# Changing a minibinder against an L,D-transpeptidase domain

The target is an L,D-transpeptidase catalytic domain-containing protein from Pseudomonadota, possibly just one domain of it.

Target sequence: MSYTINVVRSADSGVLTFQHGSVSVDTKCWWDKEVKIDEGSYTGYATRMANKYNADGSKRQGIWLGVGVPVNNNARKANGIFIHKGTSAGWSDGCIVIEEKEVLKIWNAIEPKEIGNITIVVKDQSETVAAPPRPIQPMGKTQFHWICHIRGKKYSLNSMSKYSGLKDF

The starting design is a helical minibinder of 86 residues: GREEEIKKFIYENLDKELGKMGKEEFTPRDLVKAIYNLIERLKREARQEEDEERKQFLEDVLDPLRYLMDEVAEEFGVSIEEVESE

The predicted pose of the binder on its target:
């Protein structure tokens, strides 16, 4: 069984699409413009990323591009280029990122994992393509609480709410 | 430990980014912009860093900042895309 992921990039963001059975994804994507991968068709597979973690400590789901072959990005070859979770270009350091729920829909639909059964097509477009809006989250509490995992160790950092109009940090 | 080192680095560098704005008080949007600017600077520094230990440290700092940026943006309704496009 083979799968196709289509990426159409505009100037600031792009649209990533995937369709398989009842699973349909049509979502905004981002990349780091300083290390943008070339247009083209890539072979990839669904896997877990070796050194990247979800908030719960599990390894991130990803679609690895260019299986066994370095991927060109802005005049250099790079290994470890994925489609993975992220909400903006800041989440990318060479990868294509889409919201977590969308990457999970695609990743869960692809079977088997760990085999080169995906074609990823990346194209540039001169005109802006309207991307689906992200859900708006309500303005909430002033207290921030965030957790991350770095190399398998959990970190919990308290919020910086003092900077919301105060000088204390 | 490693956690304390990362927290100290984030605090010091984020304070510098906010200080560059020349303001007495900061909005949540200012905070998101400062976090964004720091992330982008660290990505460039890590890419250019030849010392593997320092490179790994810079990369370890990035995910905490990314989660922090997302949390601040979510809590205060800040559009990260608008911040990125400034």

The target's site combines hydrophobic side chains (Trp91, Phe144, Trp146, Ile150) with acidic ones (Asp32, Glu34, Asp93) and basic ones (Lys52, Arg60, Lys85).

All structures and effects here are computed: a prediction, not a measurement, decides each verdict. Each trial alters the best design so far, called the reference, and is compared with it.

## Trial 1: Y67E

Does Y67E give tighter, looser or the same predicted binding? About the same, so the reference stays.

In binder helix 3, Tyr67 hydrogen-bonds to the target's Lys85 and Tyr53 backbone and lies against Trp91, Trp146 and Cys148. In a shifted pose, glutamate keeps the Trp91 contact and forms a salt bridge with target Arg60, which may offset the loss of the ring.

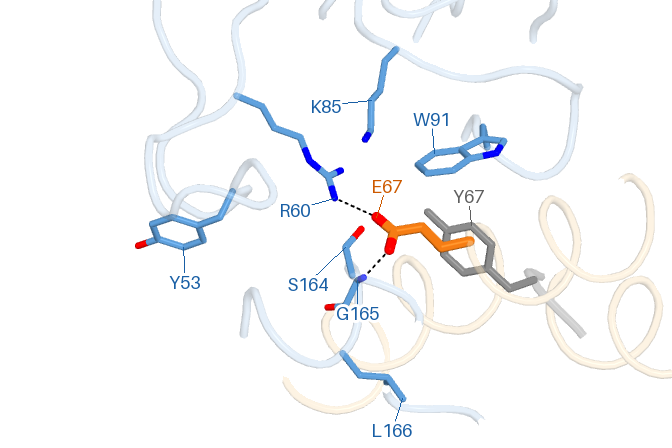
Y67E, with the old side chain in gray, the new one in orange and target residues, including Tyr53, Arg60, Lys85 and Trp91, in blue. Each close-up shows one of several predicted models, with close polar atoms joined by dashes; the discussion ignores those that don't recur across predictions.

## Trial 2: E24Y

Is E24Y predicted to make the binder stickier? No, binding is likely unchanged, and the change is dropped.

Neither side chain at this binder loop position holds a steady contact with the target. The pose shifts and binder Lys7 leaves target Leu157, at no apparent cost.

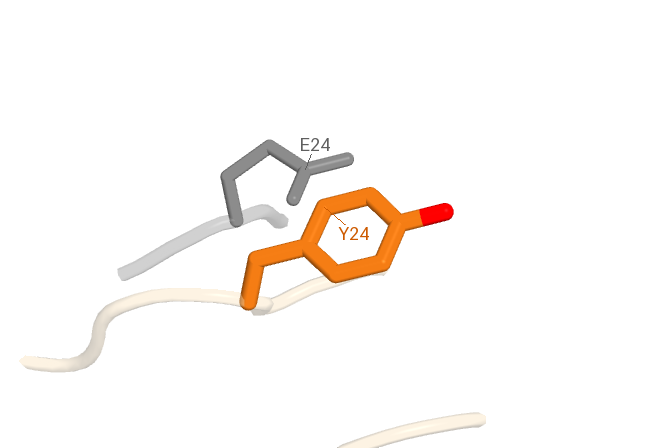
E24Y, with the old binder laid onto the new pose and no target residue close enough to draw.

## Trial 3: E3R and M69L

Is the binder improved by E3R with M69L? It appears not; predicted binding hardly changes, and neither is kept.

In binder helix 1, Glu3 rests against target Tyr155, whereas arginine only grazes Leu166. Position 69 in helix 3 brushes target Ser88 either way. As the pose shifts, binder Arg2 loses both its packing against target Tyr155 and its like-charge approach to Arg151, so losses and relief may cancel.

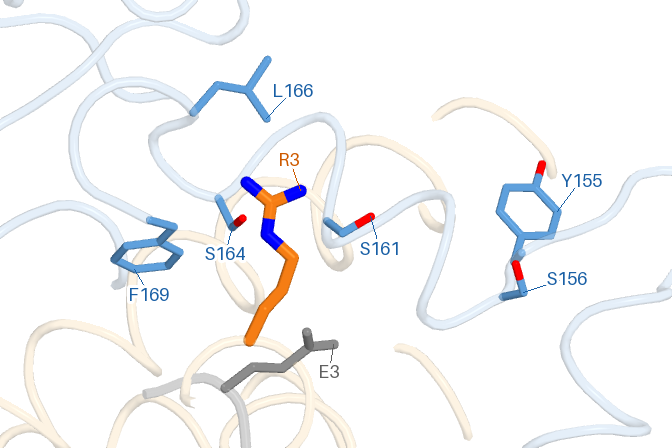
E3R, with target residues including Tyr155, Ser156 and Leu166.

## Trial 4: D15G and E74R

How would D15G with E74R change engagement with the target? The pair strengthens predicted engagement, giving a new reference.

Asp15 in binder helix 1 only skims target Tyr163, and glycine skims Tyr163 and Met160. In helix 3, Glu74 lightly touches target Gln137, while arginine finds no steady partner. Elsewhere, some packing is lost, but binder Glu3 and Ile6 reach target Ile150, and binder Leu31 reaches target Trp146. The benefit may therefore be indirect, and neither change can be credited alone.

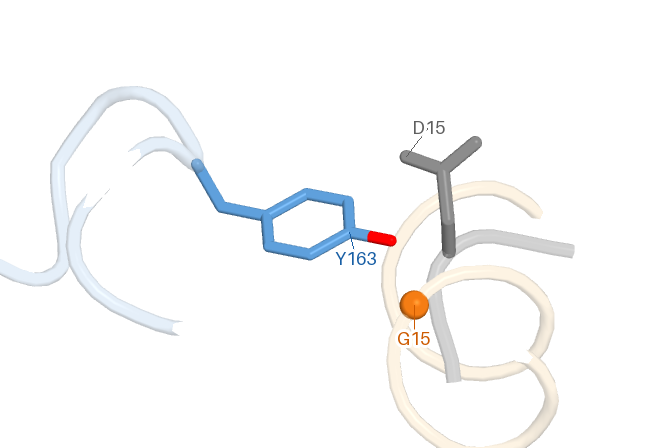
D15G, with target Tyr163.

## Trial 5: K43Q and G77W

Is K43Q with G77W predicted to enhance affinity, reduce it or be neutral? It reduces it greatly, and both changes are discarded.

Lys43 in binder helix 2 forms a salt bridge with target Asp32, lies against Asp93 and hydrogen-bonds to the backbone of Ala89 and Ser92. Gly77, in a binder loop, grazes target Ile136 and Gln137. The variant cannot be placed reliably, so its contacts are unknown. Lost charge, added bulk or both could be responsible.

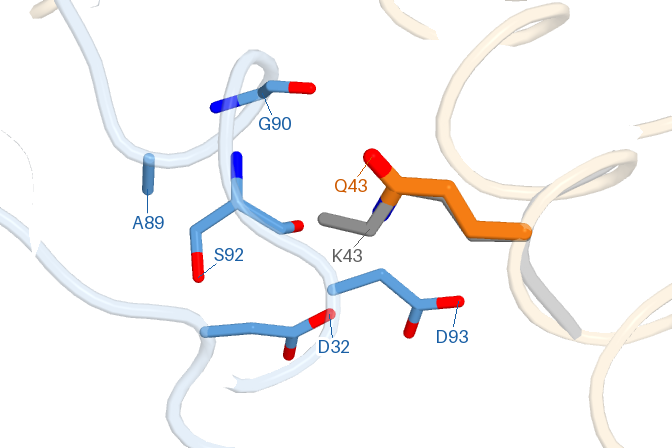
K43Q laid onto the reference pose, with target Asp32, Ala89, Gly90, Ser92 and Asp93.

## Trial 6: P28L and Y67N

Is predicted binding tighter, looser or the same with P28L and Y67N? Looser, so the reference stands.

Pro28 in binder helix 2 sits against target Phe169, a contact leucine loses. Asparagine at binder position 67 retains target Trp91 but gives up the tyrosine's hydrogen bonds to Tyr53, Ala55 and Lys85, and the pose shifts. Unlike glutamate earlier, it gains no salt bridge in return, though either change may account for the decline.

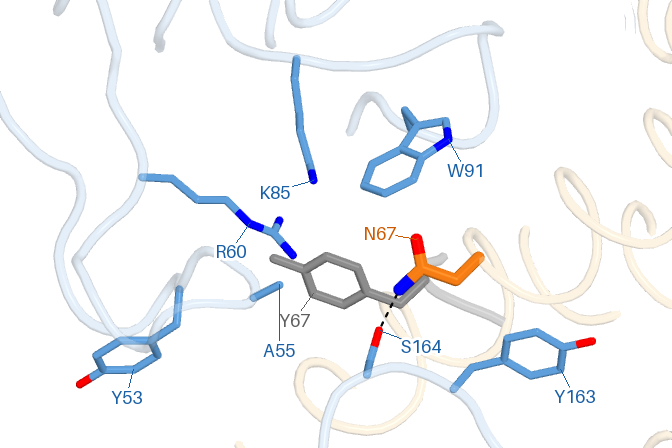
Y67N, with target residues including Tyr53, Ala55, Lys85 and Trp91.

## Trial 7: P64S

Is P64S expected to make the binder stickier? Yes, likely stickier, and it joins the reference.

Pro64 in binder helix 3 rests on target His149 and Ile150. Serine instead hydrogen-bonds to the His149 backbone, and binder Asp60 gains packing against target Arg151. Proline cannot donate a hydrogen bond and tends to distort helices, so the new bond and a more relaxed helix are both plausible reasons.

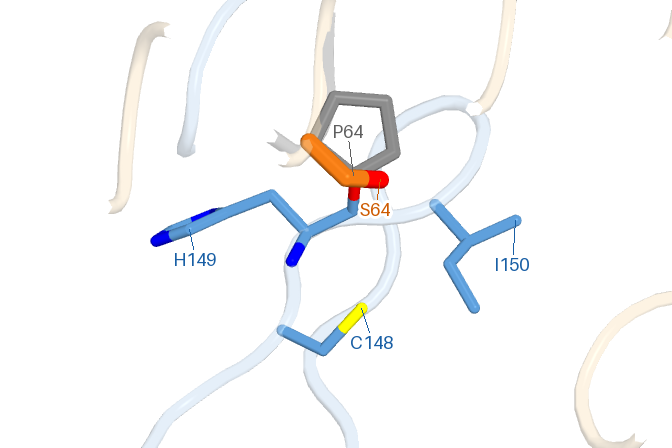
P64S, with target Cys148, His149 and Ile150.

## Trial 8: K7E

Does K7E improve the binder? It appears not; predicted binding worsens, and lysine stays.

Lys7 in binder helix 1 hydrogen-bonds to the backbone of target Ser156 and leans on Leu157. Glutamate keeps the packing but loses the bond, probably because a carboxylate has no hydrogen to offer a backbone carbonyl.

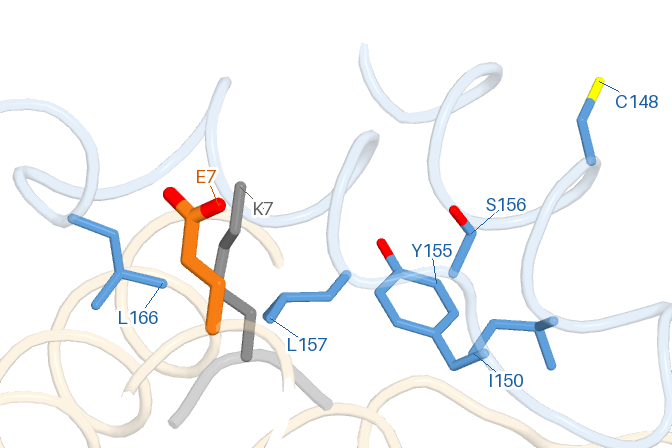
K7E, with target residues including Tyr155, Ser156 and Leu157.

## Trial 9: K43I

What would K43I do to engagement with the target? It sharply weakens predicted engagement and is rejected.

Isoleucine can reproduce neither binder Lys43's salt bridge to target Asp32 nor its hydrogen bonds to the Ala89 and Ser92 backbone, and no dependable pose emerges. This single change isolates the lysine, suggesting that this acidic patch needs a positively charged hydrogen-bond donor.

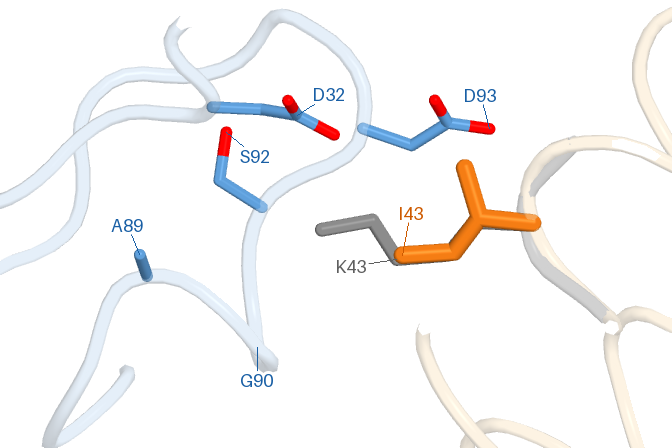
K43I laid onto the reference pose, with target Asp32, Ala89, Gly90, Ser92 and Asp93.

## Trial 10: K7R and S64E

Is K7R with S64E affinity-enhancing, affinity-reducing or neutral? It is predicted to be affinity-reducing, so neither change is kept.

Arginine at binder position 7 lies against target Tyr155, giving up the Ser156 bond and Leu157 contact. Glutamate at binder position 64 meets target Ile150 but lacks serine's bond to His149. Each change removes a hydrogen bond to the target's backbone, so either may contribute.

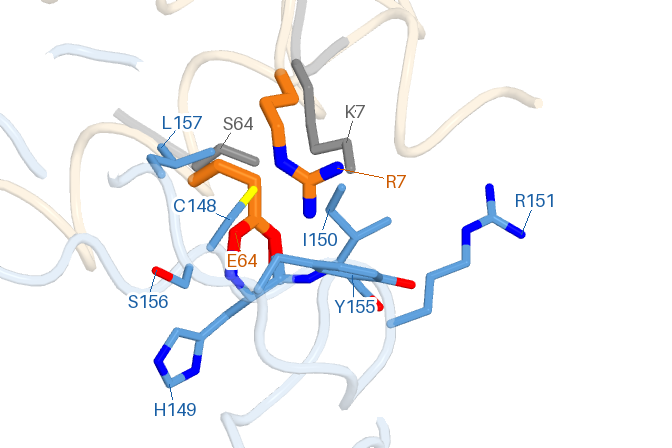
K7R and S64E, with target residues including His149, Ile150, Tyr155 and Ser156.

## Trial 11: I10N and Y67D

What is the predicted verdict on I10N with Y67D: tighter, looser or the same? Much looser, and the reference holds.

Ile10 in binder helix 1 brushes target Cys148, while asparagine has no steady contact. Aspartate at binder position 67 loses the tyrosine's hydrogen bonds and scarcely reaches target Trp91 in a shifted pose. It may be too short to bridge to target Arg60 as glutamate does, and I10N could also disturb the binder's own packing.

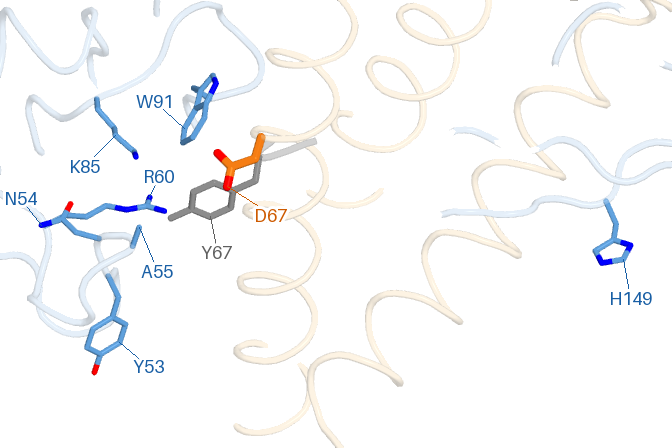
Y67D, with target residues including Tyr53, Arg60, Lys85 and Trp91.

## Trial 12: E25Y and Y67I

Are E25Y and Y67I predicted to make the binder stickier? No, likely far less sticky, and both are dropped.

In a binder loop, Glu25 has no steady partner and tyrosine merely skims target Tyr155. Isoleucine at binder position 67 still meets target Trp91, but its side chain cannot hydrogen-bond, and the pose moves. Hydrophobic contact alone seems insufficient here, although E25Y may share the blame.

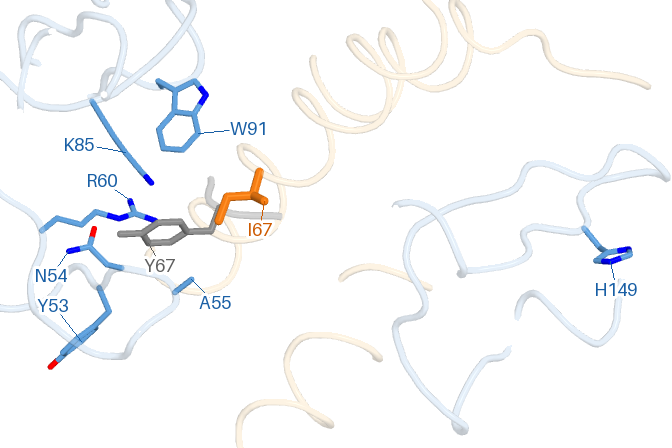
Y67I, with target residues including Tyr53, Ala55, Lys85 and Trp91.

## Trial 13: E24S and R29T

Is the binder improved by E24S with R29T? It appears not; predicted binding is about the same, and the reference stays.

Binder loop position 24 grazes target Gly165 before and after, and position 29 in helix 2 has no steady contact with either side chain. Both probably contribute little to the interface.

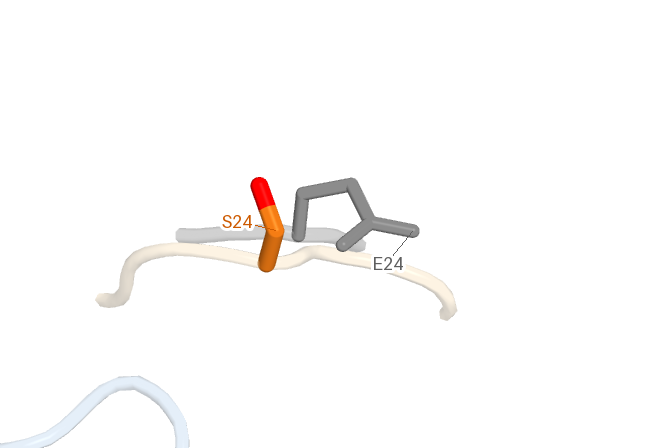
E24S, with no target residue near enough to draw.

## Trial 14: E3L and G15A

How would E3L with G15A alter engagement? The pair weakens predicted engagement and is set aside.

Binder Glu3 lies against target Ile150 and Tyr155 and hydrogen-bonds to the latter; leucine keeps only the Tyr155 packing. The backbone of binder Gly15 bonds to target Tyr163 in this reference, and alanine loses that contact. Either loss could loosen helix 1.

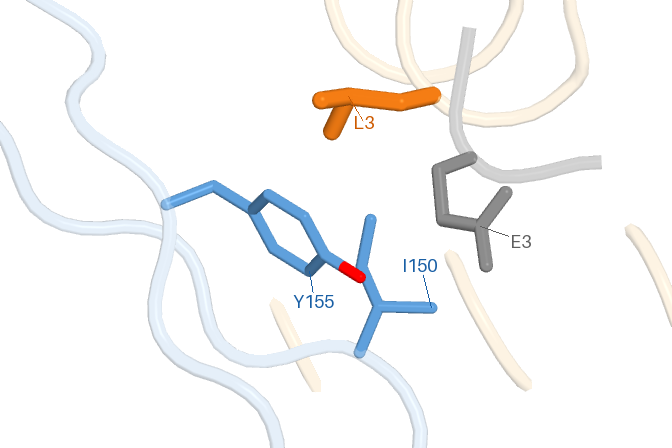
E3L, with target Ile150 and Tyr155.

## Trial 15: E75K and S79D

Does E75K with S79D enhance affinity, reduce it or leave it alone? It enhances predicted affinity, and both changes enter the reference.

In binder helix 3, Lys75 keeps glutamate's packing against target Phe144 and adds a hydrogen bond to Thr142. In the following loop, Ser79 only brushes target Ile136, whereas aspartate settles against Arg134, where opposite charges may help. Binder Phe26 and Glu84 also gain bonds to the backbone of target Gly165 and Gly90, respectively. The share due to each change is unknown.

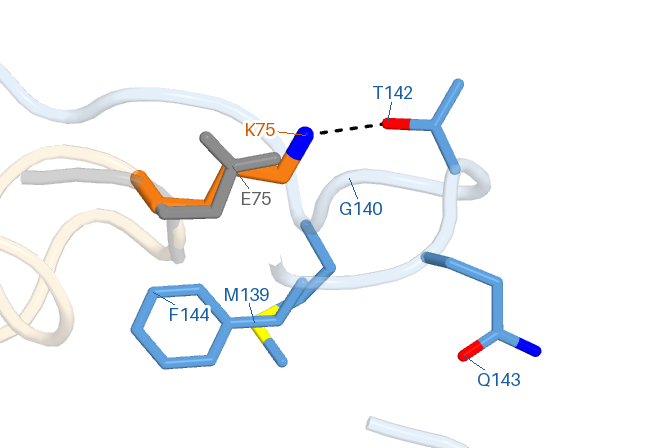
E75K, with target residues including Met139, Thr142 and Phe144.

## Trial 16: D70F and E82D

Do D70F and E82D make predicted binding tighter, looser or the same? Far looser, and neither is kept.

Asp70 in binder helix 3 hydrogen-bonds to target Thr87 and Trp91, while Glu82 in helix 4 only grazes target Arg134. The variant has no trustworthy pose. Putting a bulky nonpolar ring in place of Asp70 seems the likelier cause, but this trial does not isolate it.

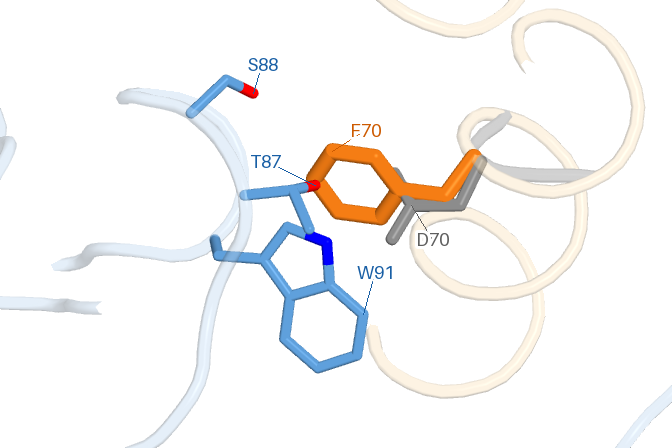
D70F laid onto the reference pose, with target Thr87, Ser88 and Trp91.

## The resulting design

The best design carries D15G, E74R, P64S, E75K and S79D. It is predicted to bind far better than the starting design, with a confidently modelled interface.

Final sequence: GREEEIKKFIYENLGKELGKMGKEEFTPRDLVKAIYNLIERLKREARQEEDEERKQFLEDVLDSLRYLMDEVARKFGVDIEEVESE

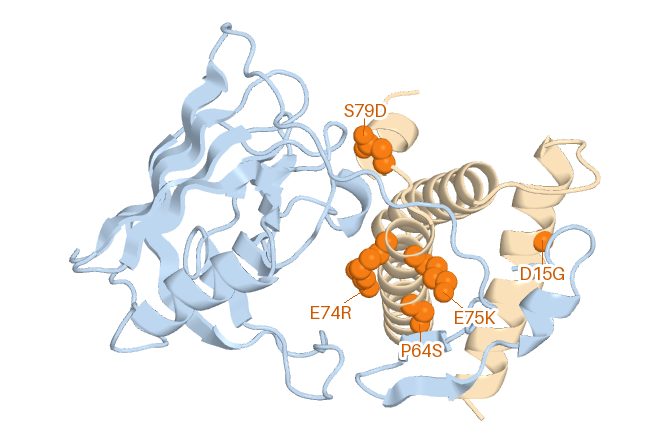
The final complex, with the target in pale blue, the binder in pale orange and side chains that differ from the start as orange spheres.

## What this target wants from a binder

The predictions favor lysine at binder position 43, facing target Asp32 and Asp93. Along helix 3, they favor a small hydrogen-bond donor such as serine at 64 and, judging from paired changes, aspartate at 70. Position 67 appears to need both packing against target Trp91 and a polar contact. Tyrosine supplies these, and glutamate does comparably in the starting design.

In binder helix 1, the predictions favor lysine at 7, bonding to the target's backbone. Glutamate at 3 and glycine at 15 are supported only through paired changes, as are lysine at 75 and aspartate at 79 further along the chain. Around these polar contacts, binder Leu31, Leu68, Val72 and Phe76 cover the target's aromatic Phe144, Trp146 and Phe169, though no trial tests them.

The predictions argue against swapping hydrogen-bonding side chains at the interface for purely hydrophobic ones, placing glutamate at 7 or 64, or using short polar residues at 67. Changes tried at 24, 29 and 69, which have little contact with the target, bring no predicted gain.